Engineer: The target is a YhcH/YjgK/YiaL family protein from Eubacteriales, and the binder is a nanobody.

Target sequence: MIYDKRAELARYFGLSPNLDAAIRFLQTTDLTALPMGRTEIPGGDIYYNHFTYTTALISQSSLFEAHERYLDLHIVLSGCEQVALAPVESLDEAEVRADEDSTMYLGTPEYSVTLDQNRFLLVFPGEGHLPKLSDSVPMNIDKLVLKIPC

Starting nanobody: EVQLVESGGGVVQPGGSLRLSCAASGFTYKFDFMYWYRQAAGIERELIASINFRGKADYADSVKGRFTISRDNSENTMYLQMNSLRAEDTGLYYCVKLVFWKDDGGEFSRADHWGQGTLVTVSS

Folding the sequences together gives this model.
């Protein structure tokens, strides 16, 4: 997983052609004009989900998600959330949803990161993640998740 | 809408036993976690037991070996068997259900639901 300043995203060029295309899209697009929901990004099998939600305060026992076929690039457009993280090796597999590229895992977080407009989170296959958390008060979040084929 | 009703609280002497129940009603979620919290006067709520949708239980050190959480999915009910009760177990016991689902955006959502609590008093 990569967690870094949003302004340093270009540092990660050269890892894969699909990630390069996703970074170029983010650099050249007016993110304030993106439609809600799923939209395909030209030049590959890359797409984004644009959606909003309110964070939750409780995360005592956790249901993590991990992927096999896509990287998740999390970009917060407004708000601030916590993302709980754990390697799938420390978690118990609960359910495989192969048609959704999603495996659900049970366990406890190893650590958490703060995600806001100043940071991004890139989640690799086999990395358990649970976003949509807050540590004090519910927050309204406007978010992109870019789905980047491996 | 999920609703939770606790029952089985009461007055018991030290060393005694009680069995709490939490009946859930409303919409049923595939992925849920159920918890017992307790709150003594002037103290923050304490998580004491949890059970996931597969029946795996976890306990706080303060109750481990004395309390047993269980669930009956056919009756949509969770239980807490409390043995060897002590004065420090006195408090208001809450049932909590945390649910997960995938929304239309393809991301997991979650919500927690709380019961009103049932009072347990351990006194000689």
């Amino acid at each position: 997983m990569i967690y870094d300043k949003r302004a340093e995203l270009a540092r990660y060029f050269g890892l894969s052609p699909n990630l390069d295309a996703a970074i170029r899209f983010l650099q050249t697009t007016d993110l304030t004009a993106l439609p809600m929901g799923r939209t395909e990004i030209p030049g590959g099998d890359i797409y984004y989900n644009h959606f909003t939600y309110t964070t939750a305060l409780i995360s005592q026992s956790s249901l993590f998600e991990a992927h096999e076929r896509y990287l998740d690039l999390h970009i917060v457009l407004s708000g601030c959330e916590q993302v709980a993280l754990a390697p799938v090796e420390s978690l118990d597999e609960a359910e495989v949803r192969a048609d959704e590229d999603s495996t659900m895992y049970l366990g406890t977080p190893e650590y958490s990161v703060t995600l806001d407009q100043n940071r991004f989170l890139l989640v690799f296959p086999g990395e358990g993640h649970l976003p949509k958390l807050s540590d004090s008060v519910p927050m309204n979040i406007d978010k992109l998740v870019l789905k980047i084929p491996c | 809408e999920v609703q939770l009703v606790e029952s089985g609280g009461g007055v018991v002497q030290p060393g005694g036993s009680l069995r709490l129940s939490c009946a859930a009603s409303g919409f049923t979620y595939k992925f849920d976690f159920m918890y017992w919290y307790r709150q003594a006067a002037g103290i923050e709520r304490e998580l004491i037991a949890s059970i996931n949708f597969r029946g795996k239980a976890d306990y706080a050190d303060s109750v481990k070996g004395r309390f047993t959480i269980s669930r009956d999915n056919s009756e949509n009910t969770m239980y807490l068997q409390m043995n060897s009760l002590r004065a420090e177990d006195t408090g208001l016991y809450y049932c909590v259900k945390l649910v997960f689902w995938k929304d239309d955006g393809g991301e997991f959502s979650r919500a927690d639901h709380w019961g009103q609590g049932t009072l347990v008093t351990v006194s000689s």

Which site does it cover?

Analyst: A surface of strands and adjoining loops, where nonpolar target residues such as Leu63, Leu106 and Leu130 lie among charged ones such as Glu65, Glu95 and Lys132. Numbering is sequential along each chain, with no antibody scheme. All structures and binding effects here are computed, and would need experiments to confirm them.

Engineer: What does Phe31Asp do in the nanobody's CDR1?

Analyst: It is predicted to impair binding relative to the start. Phe31 rests against the target's Leu63 and Glu95, while the aspartate design has no reliable pose. A negative charge is probably a poor neighbour for a leucine and a glutamate.

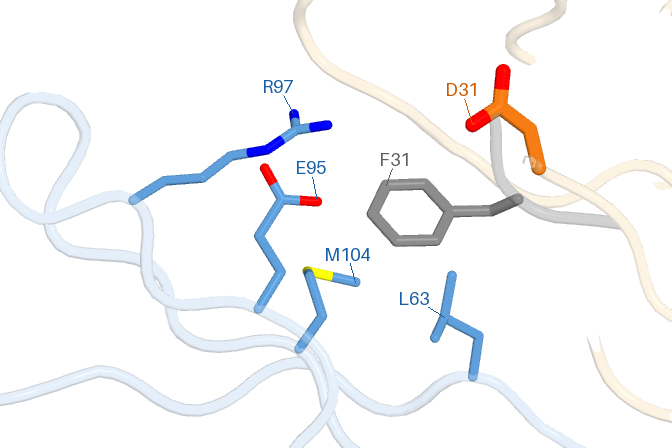
Phe31Asp overlaid on the earlier pose, with the old side chain gray, the new one orange, and target Leu63, Glu95, Arg97 and Met104 blue. Here and below, any dashes link polar atoms that lie close in one sampled model; some don't hold up in repeat predictions, and the text doesn't count them.

Engineer: And Phe100Ile, in CDR3?

Analyst: Predicted affinity is lower than at the start. Phe100 contacts the target's Leu63 and Leu130. Isoleucine is also nonpolar but may lack the ring's reach, though its placement is too uncertain to tell.

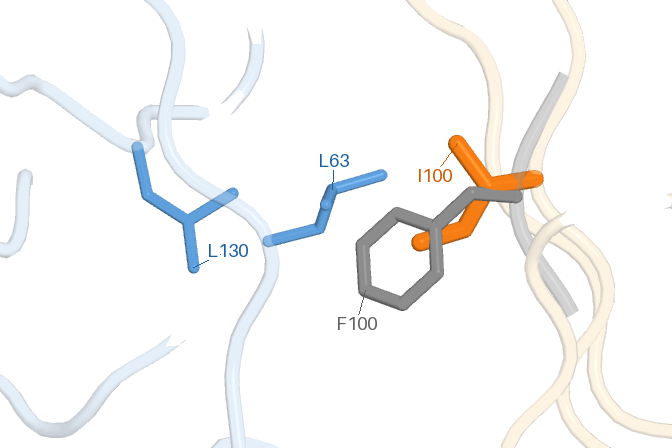
Phe100Ile with target Leu63 and Leu130.

Engineer: What about Ser50Leu, in CDR2?

Analyst: That design is predicted to bind worse than the start. Ser50 only grazes the target's Ser61. Leucine might crowd the spot, but there is no dependable pose to show it.

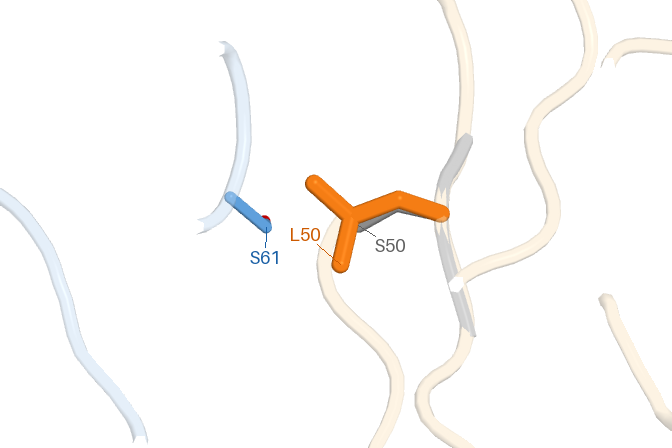
Ser50Leu overlaid on the earlier pose, beside target Ser61.

Engineer: How does Lys30Asn fare in CDR1?

Analyst: It is predicted to be deleterious. In the starting design, Lys30 forms a salt bridge with the target's Glu95. The new contacts are uncertain, but a neutral asparagine cannot supply that charge pairing, which likely explains the loss.

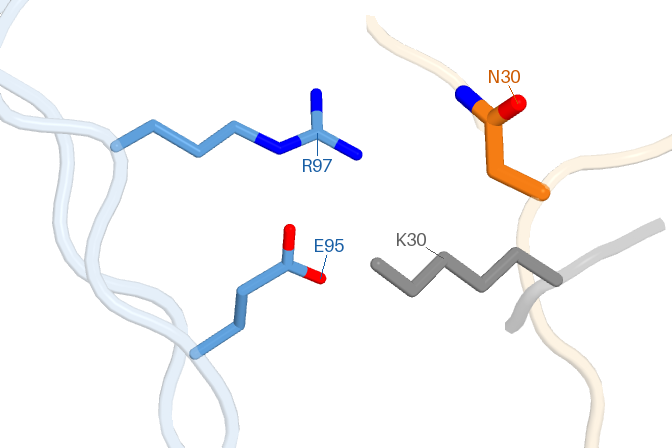
Lys30Asn overlaid on the earlier pose, near target Glu95 and Arg97.

Engineer: And Phe33Leu, in the same loop?

Analyst: It is predicted to bind more weakly than the start. Phe33 lies across the target's Ser61, Ser62, Leu63 and Leu106. Leucine cannot be placed reliably, and may cover too little of that patch.

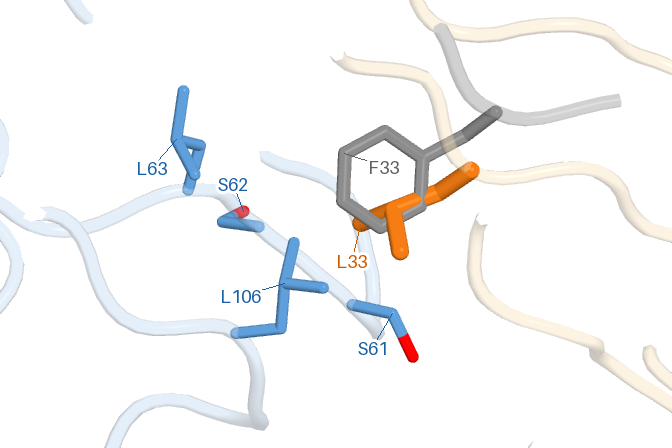
Phe33Leu with target Ser61, Ser62, Leu63 and Leu106.

Engineer: What happens with Phe53Tyr, in CDR2?

Analyst: Predicted affinity is lower than for the start. Phe53 leans on the target's Leu106. The added hydroxyl could be costly to bury against a nonpolar surface, although no trustworthy pose confirms this.

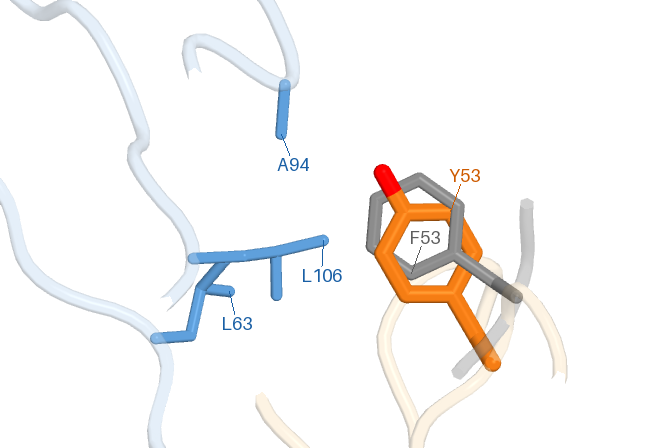
Phe53Tyr with target Leu63, Ala94 and Leu106.

Engineer: What about Tyr35Val, in CDR1?

Analyst: It is predicted to bind worse than the start. Tyr35 touches the target's Gln60 and hydrogen bonds to the backbone of its Ser61. Valine's position is unresolved, but it has neither the length nor the hydroxyl that these contacts probably require.

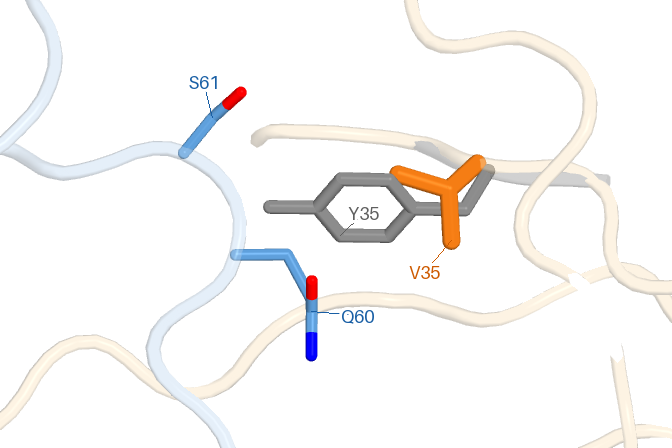
Tyr35Val overlaid on the earlier pose, near target Gln60 and Ser61.

Engineer: How does Phe33Thr compare with the start?

Analyst: It is predicted to impair binding, and no clear pose emerges. A small, polar threonine presumably cannot replace the ring's contact with the target's Ser61, Ser62, Leu63 and Leu106. The start remains the current lead.

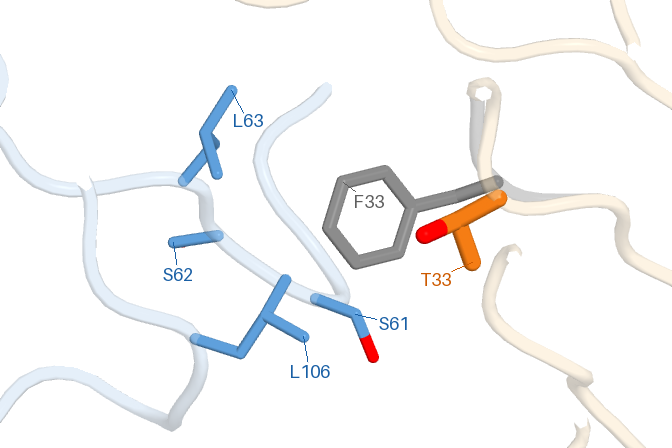
Phe33Thr overlaid on the earlier pose, near target Ser61, Ser62, Leu63 and Leu106.

Engineer: What does Arg110Ile do in CDR3?

Analyst: It is predicted to bind far better, and becomes the current lead. Arginine contacts the target's Ala56 and Leu133, whereas isoleucine sits against its Ala56 and Lys132. The nanobody's Asp112 also gains contact with target Ala56, and its framework Trp114 with target Leu57. A compact nonpolar side chain plausibly lets this stretch settle closer, while removing a positive charge near the target's lysine.

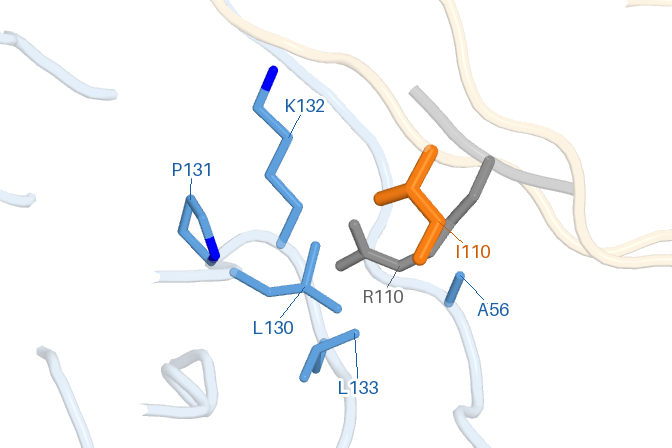
Arg110Ile with target Ala56, Leu130, Pro131, Lys132 and Leu133.

Engineer: With Ile110 carried forward, what about Tyr35Arg?

Analyst: Predicted affinity is far lower. In the current lead, Tyr35 rests on the target's Ser59 and hydrogen bonds to it; the arginine design has no credible pose. Together with the valine result, this suggests that the target's loop suits a ring with a polar tip.

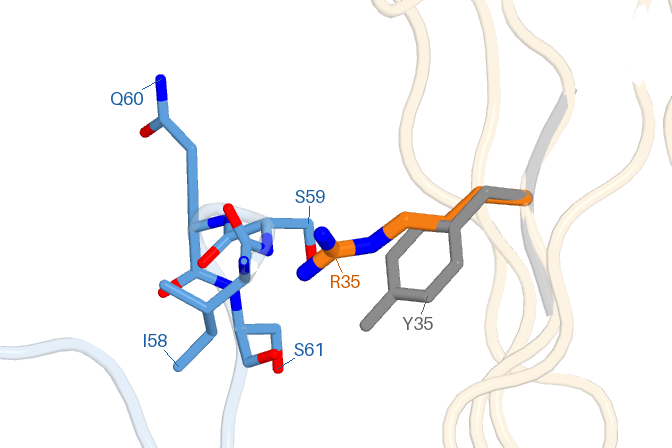
Tyr35Arg overlaid on the earlier pose, near target Ile58, Ser59, Gln60 and Ser61.

Engineer: And Gly105Leu, in CDR3?

Analyst: It is predicted to improve binding, so it joins Ile110 in the current lead. Glycine makes no consistent contact, while leucine reaches the target's Gly37, Asn49 and Phe51. The nanobody's Glu107 also gains a salt bridge with target Lys147. The benefit probably comes from covering more surface, including an aromatic ring, with possible help from that charge pair.

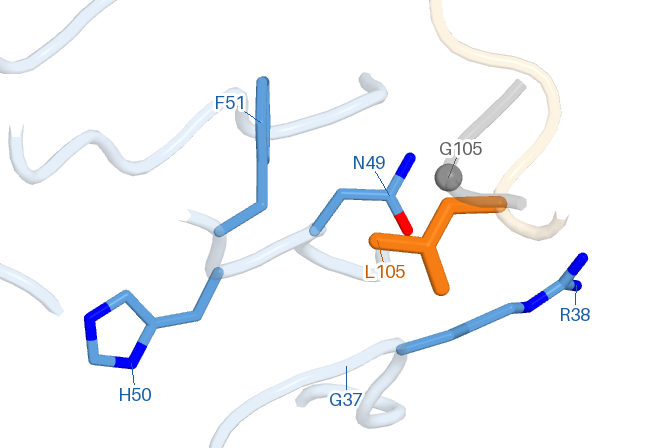
Gly105Leu with target Gly37, Arg38, Asn49, His50 and Phe51.

Engineer: What does Phe33Leu do on this background?

Analyst: Here it is predicted to be about neutral, and the current lead keeps Phe33. The ring lies against the target's Ser61, Ser62 and Leu106, while leucine only brushes its Ser61, Ser62 and Leu63. The nanobody's Phe31, Ser109 and Ile110 lose contacts with target Leu63, Lys132 and Leu130, respectively, but its Tyr37 and Arg54 gain hydrogen bonds to the target backbone at Ser59 and Ala94. Those gains, or the altered CDR3, may cushion a mutation that the start tolerates poorly.

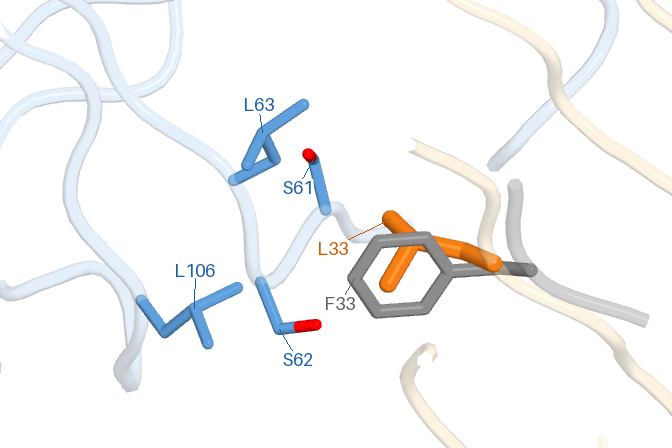
Phe33Leu with target Ser61, Ser62, Leu63 and Leu106.

Engineer: How about Phe100Ser?

Analyst: It is predicted to bind more weakly than the current lead. Serine gives up the ring's contact with the target's Leu130 and scarcely reaches its Leu63. New contacts elsewhere, with target Arg38, Ile58 and Ala94, apparently do not compensate. As with isoleucine, the ring's breadth seems to be missed.

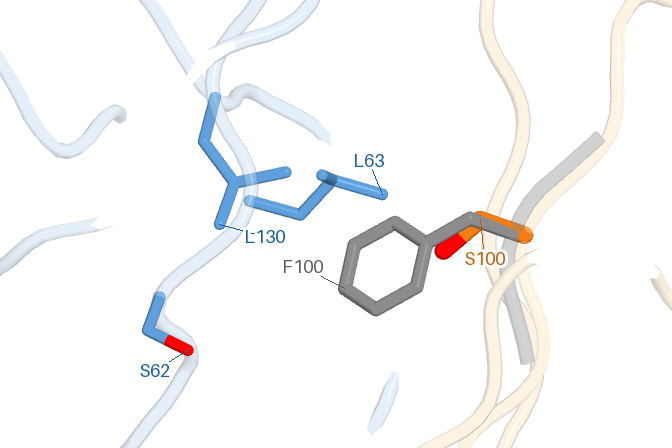
Phe100Ser with target Ser62, Leu63 and Leu130.

Engineer: And Phe33Arg?

Analyst: It is predicted to be strongly deleterious. Arginine merely skims the target's Gln60 and Ser62, abandoning the ring's contacts with its Ser61 and Leu106. The salt bridges to target Glu95 and Lys147 disappear, and the nanobody's Phe53 also leaves target Leu106. Despite new hydrogen bonds to the target's Arg97 and Gln60 backbone, a long, charged side chain here seems to unsettle the wider interface.

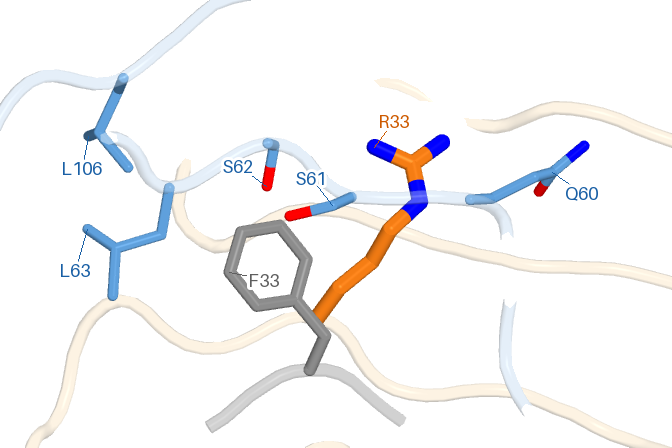
Phe33Arg with target Gln60, Ser61, Ser62, Leu63 and Leu106.

Engineer: What does Asp112Gly do in CDR3?

Analyst: The design is predicted to bind worse than the current lead. Asp112 contacts the target's Ala56 and hydrogen bonds to the backbone of its Leu57. Glycine keeps only a faint touch on that alanine, and the nanobody's Ile110 loses target Leu130. The aspartate may therefore hold this end of the loop in place.

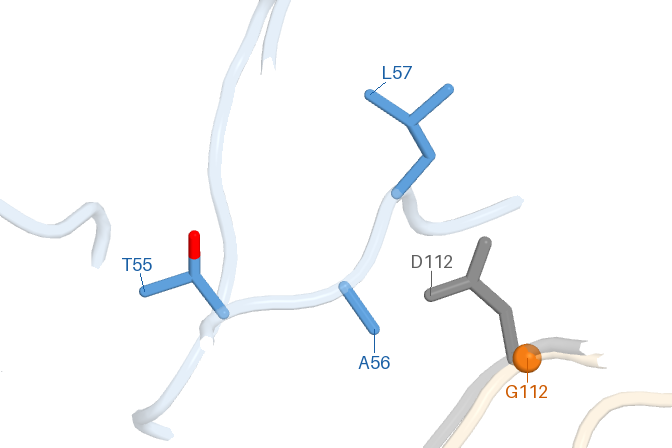
Asp112Gly with target Thr55, Ala56 and Leu57.

Engineer: What about Ile110Val?

Analyst: Predicted affinity is essentially unchanged, so Ile110 stays. In this background, both side chains meet the target's Ala56, Leu130 and Lys132, suggesting that isoleucine's extra carbon adds little.

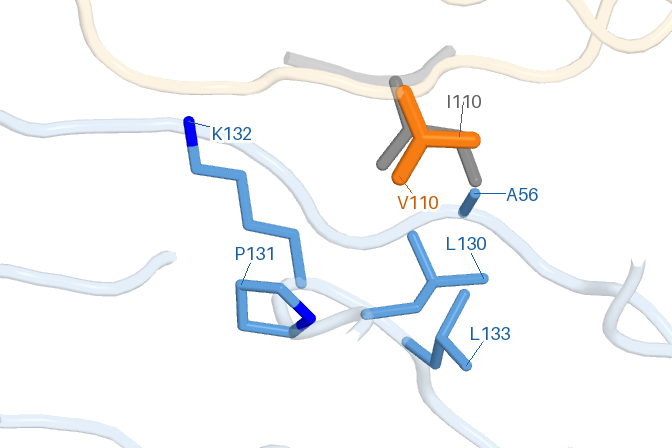
Ile110Val with target Ala56, Leu130, Pro131, Lys132 and Leu133.

Engineer: And Phe31Ile?

Analyst: It is predicted to impair binding against the current lead. Isoleucine keeps the ring's contact with the target's Leu63 but not its Glu95, and the nanobody's Phe33 loses target Ser61. The nanobody's Arg54 gains contact with target Ala94, including a backbone hydrogen bond, apparently without making up the difference. Nonpolar character alone seems insufficient at position 31.

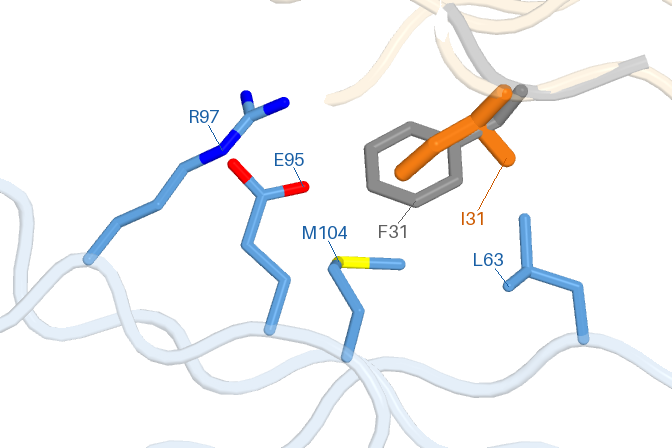
Phe31Ile with target Leu63, Glu95, Arg97 and Met104.

Engineer: Which design comes out best overall?

Analyst: The one carrying Arg110Ile and Gly105Leu. It is predicted to bind far more tightly than the start, with moderate confidence in the modelled interface.

Its sequence is: EVQLVESGGGVVQPGGSLRLSCAASGFTYKFDFMYWYRQAAGIERELIASINFRGKADYADSVKGRFTISRDNSENTMYLQMNSLRAEDTGLYYCVKLVFWKDDLGEFSIADHWGQGTLVTVSS

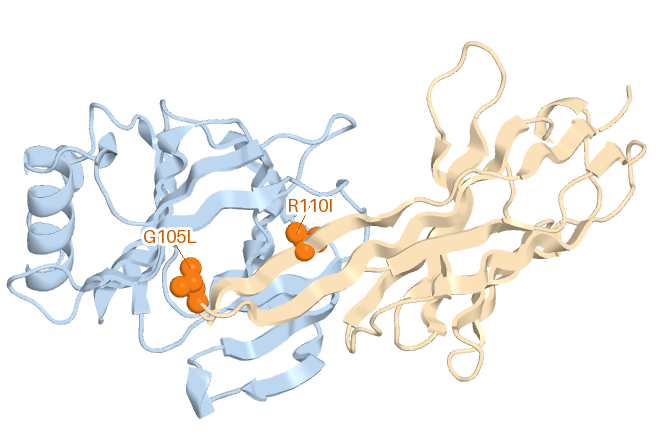
The whole final complex, with the target pale blue, the nanobody pale orange, and the Gly105Leu and Arg110Ile side chains as orange spheres.

Engineer: So what does this target want from a binder?

Analyst: The predictions favor phenylalanines at nanobody positions 31, 33, 53 and 100, covering the target's Leu63, Leu106 and Leu130. In CDR3 they favor isoleucine or valine at 110, against target Ala56 and Lys132, and leucine at 105, reaching target Phe51.

Around these, they favor matched polar groups on the nanobody: Lys30 for target Glu95, Tyr35 for target Ser59, and Asp112 for the backbone of target Leu57. The nanobody's Lys102 and Glu107 also form modelled salt bridges, and its Phe108 makes broad contact, but no mutation tests them.

The predictions argue against arginine at nanobody positions 33, 35 and 110, leucine at 50, tyrosine at 53, and smaller replacements for the rings at 31, 35 and 100. Leucine at 33 is tolerated only in the design with both CDR3 mutations, so a substitution needs judging in the background that will carry it.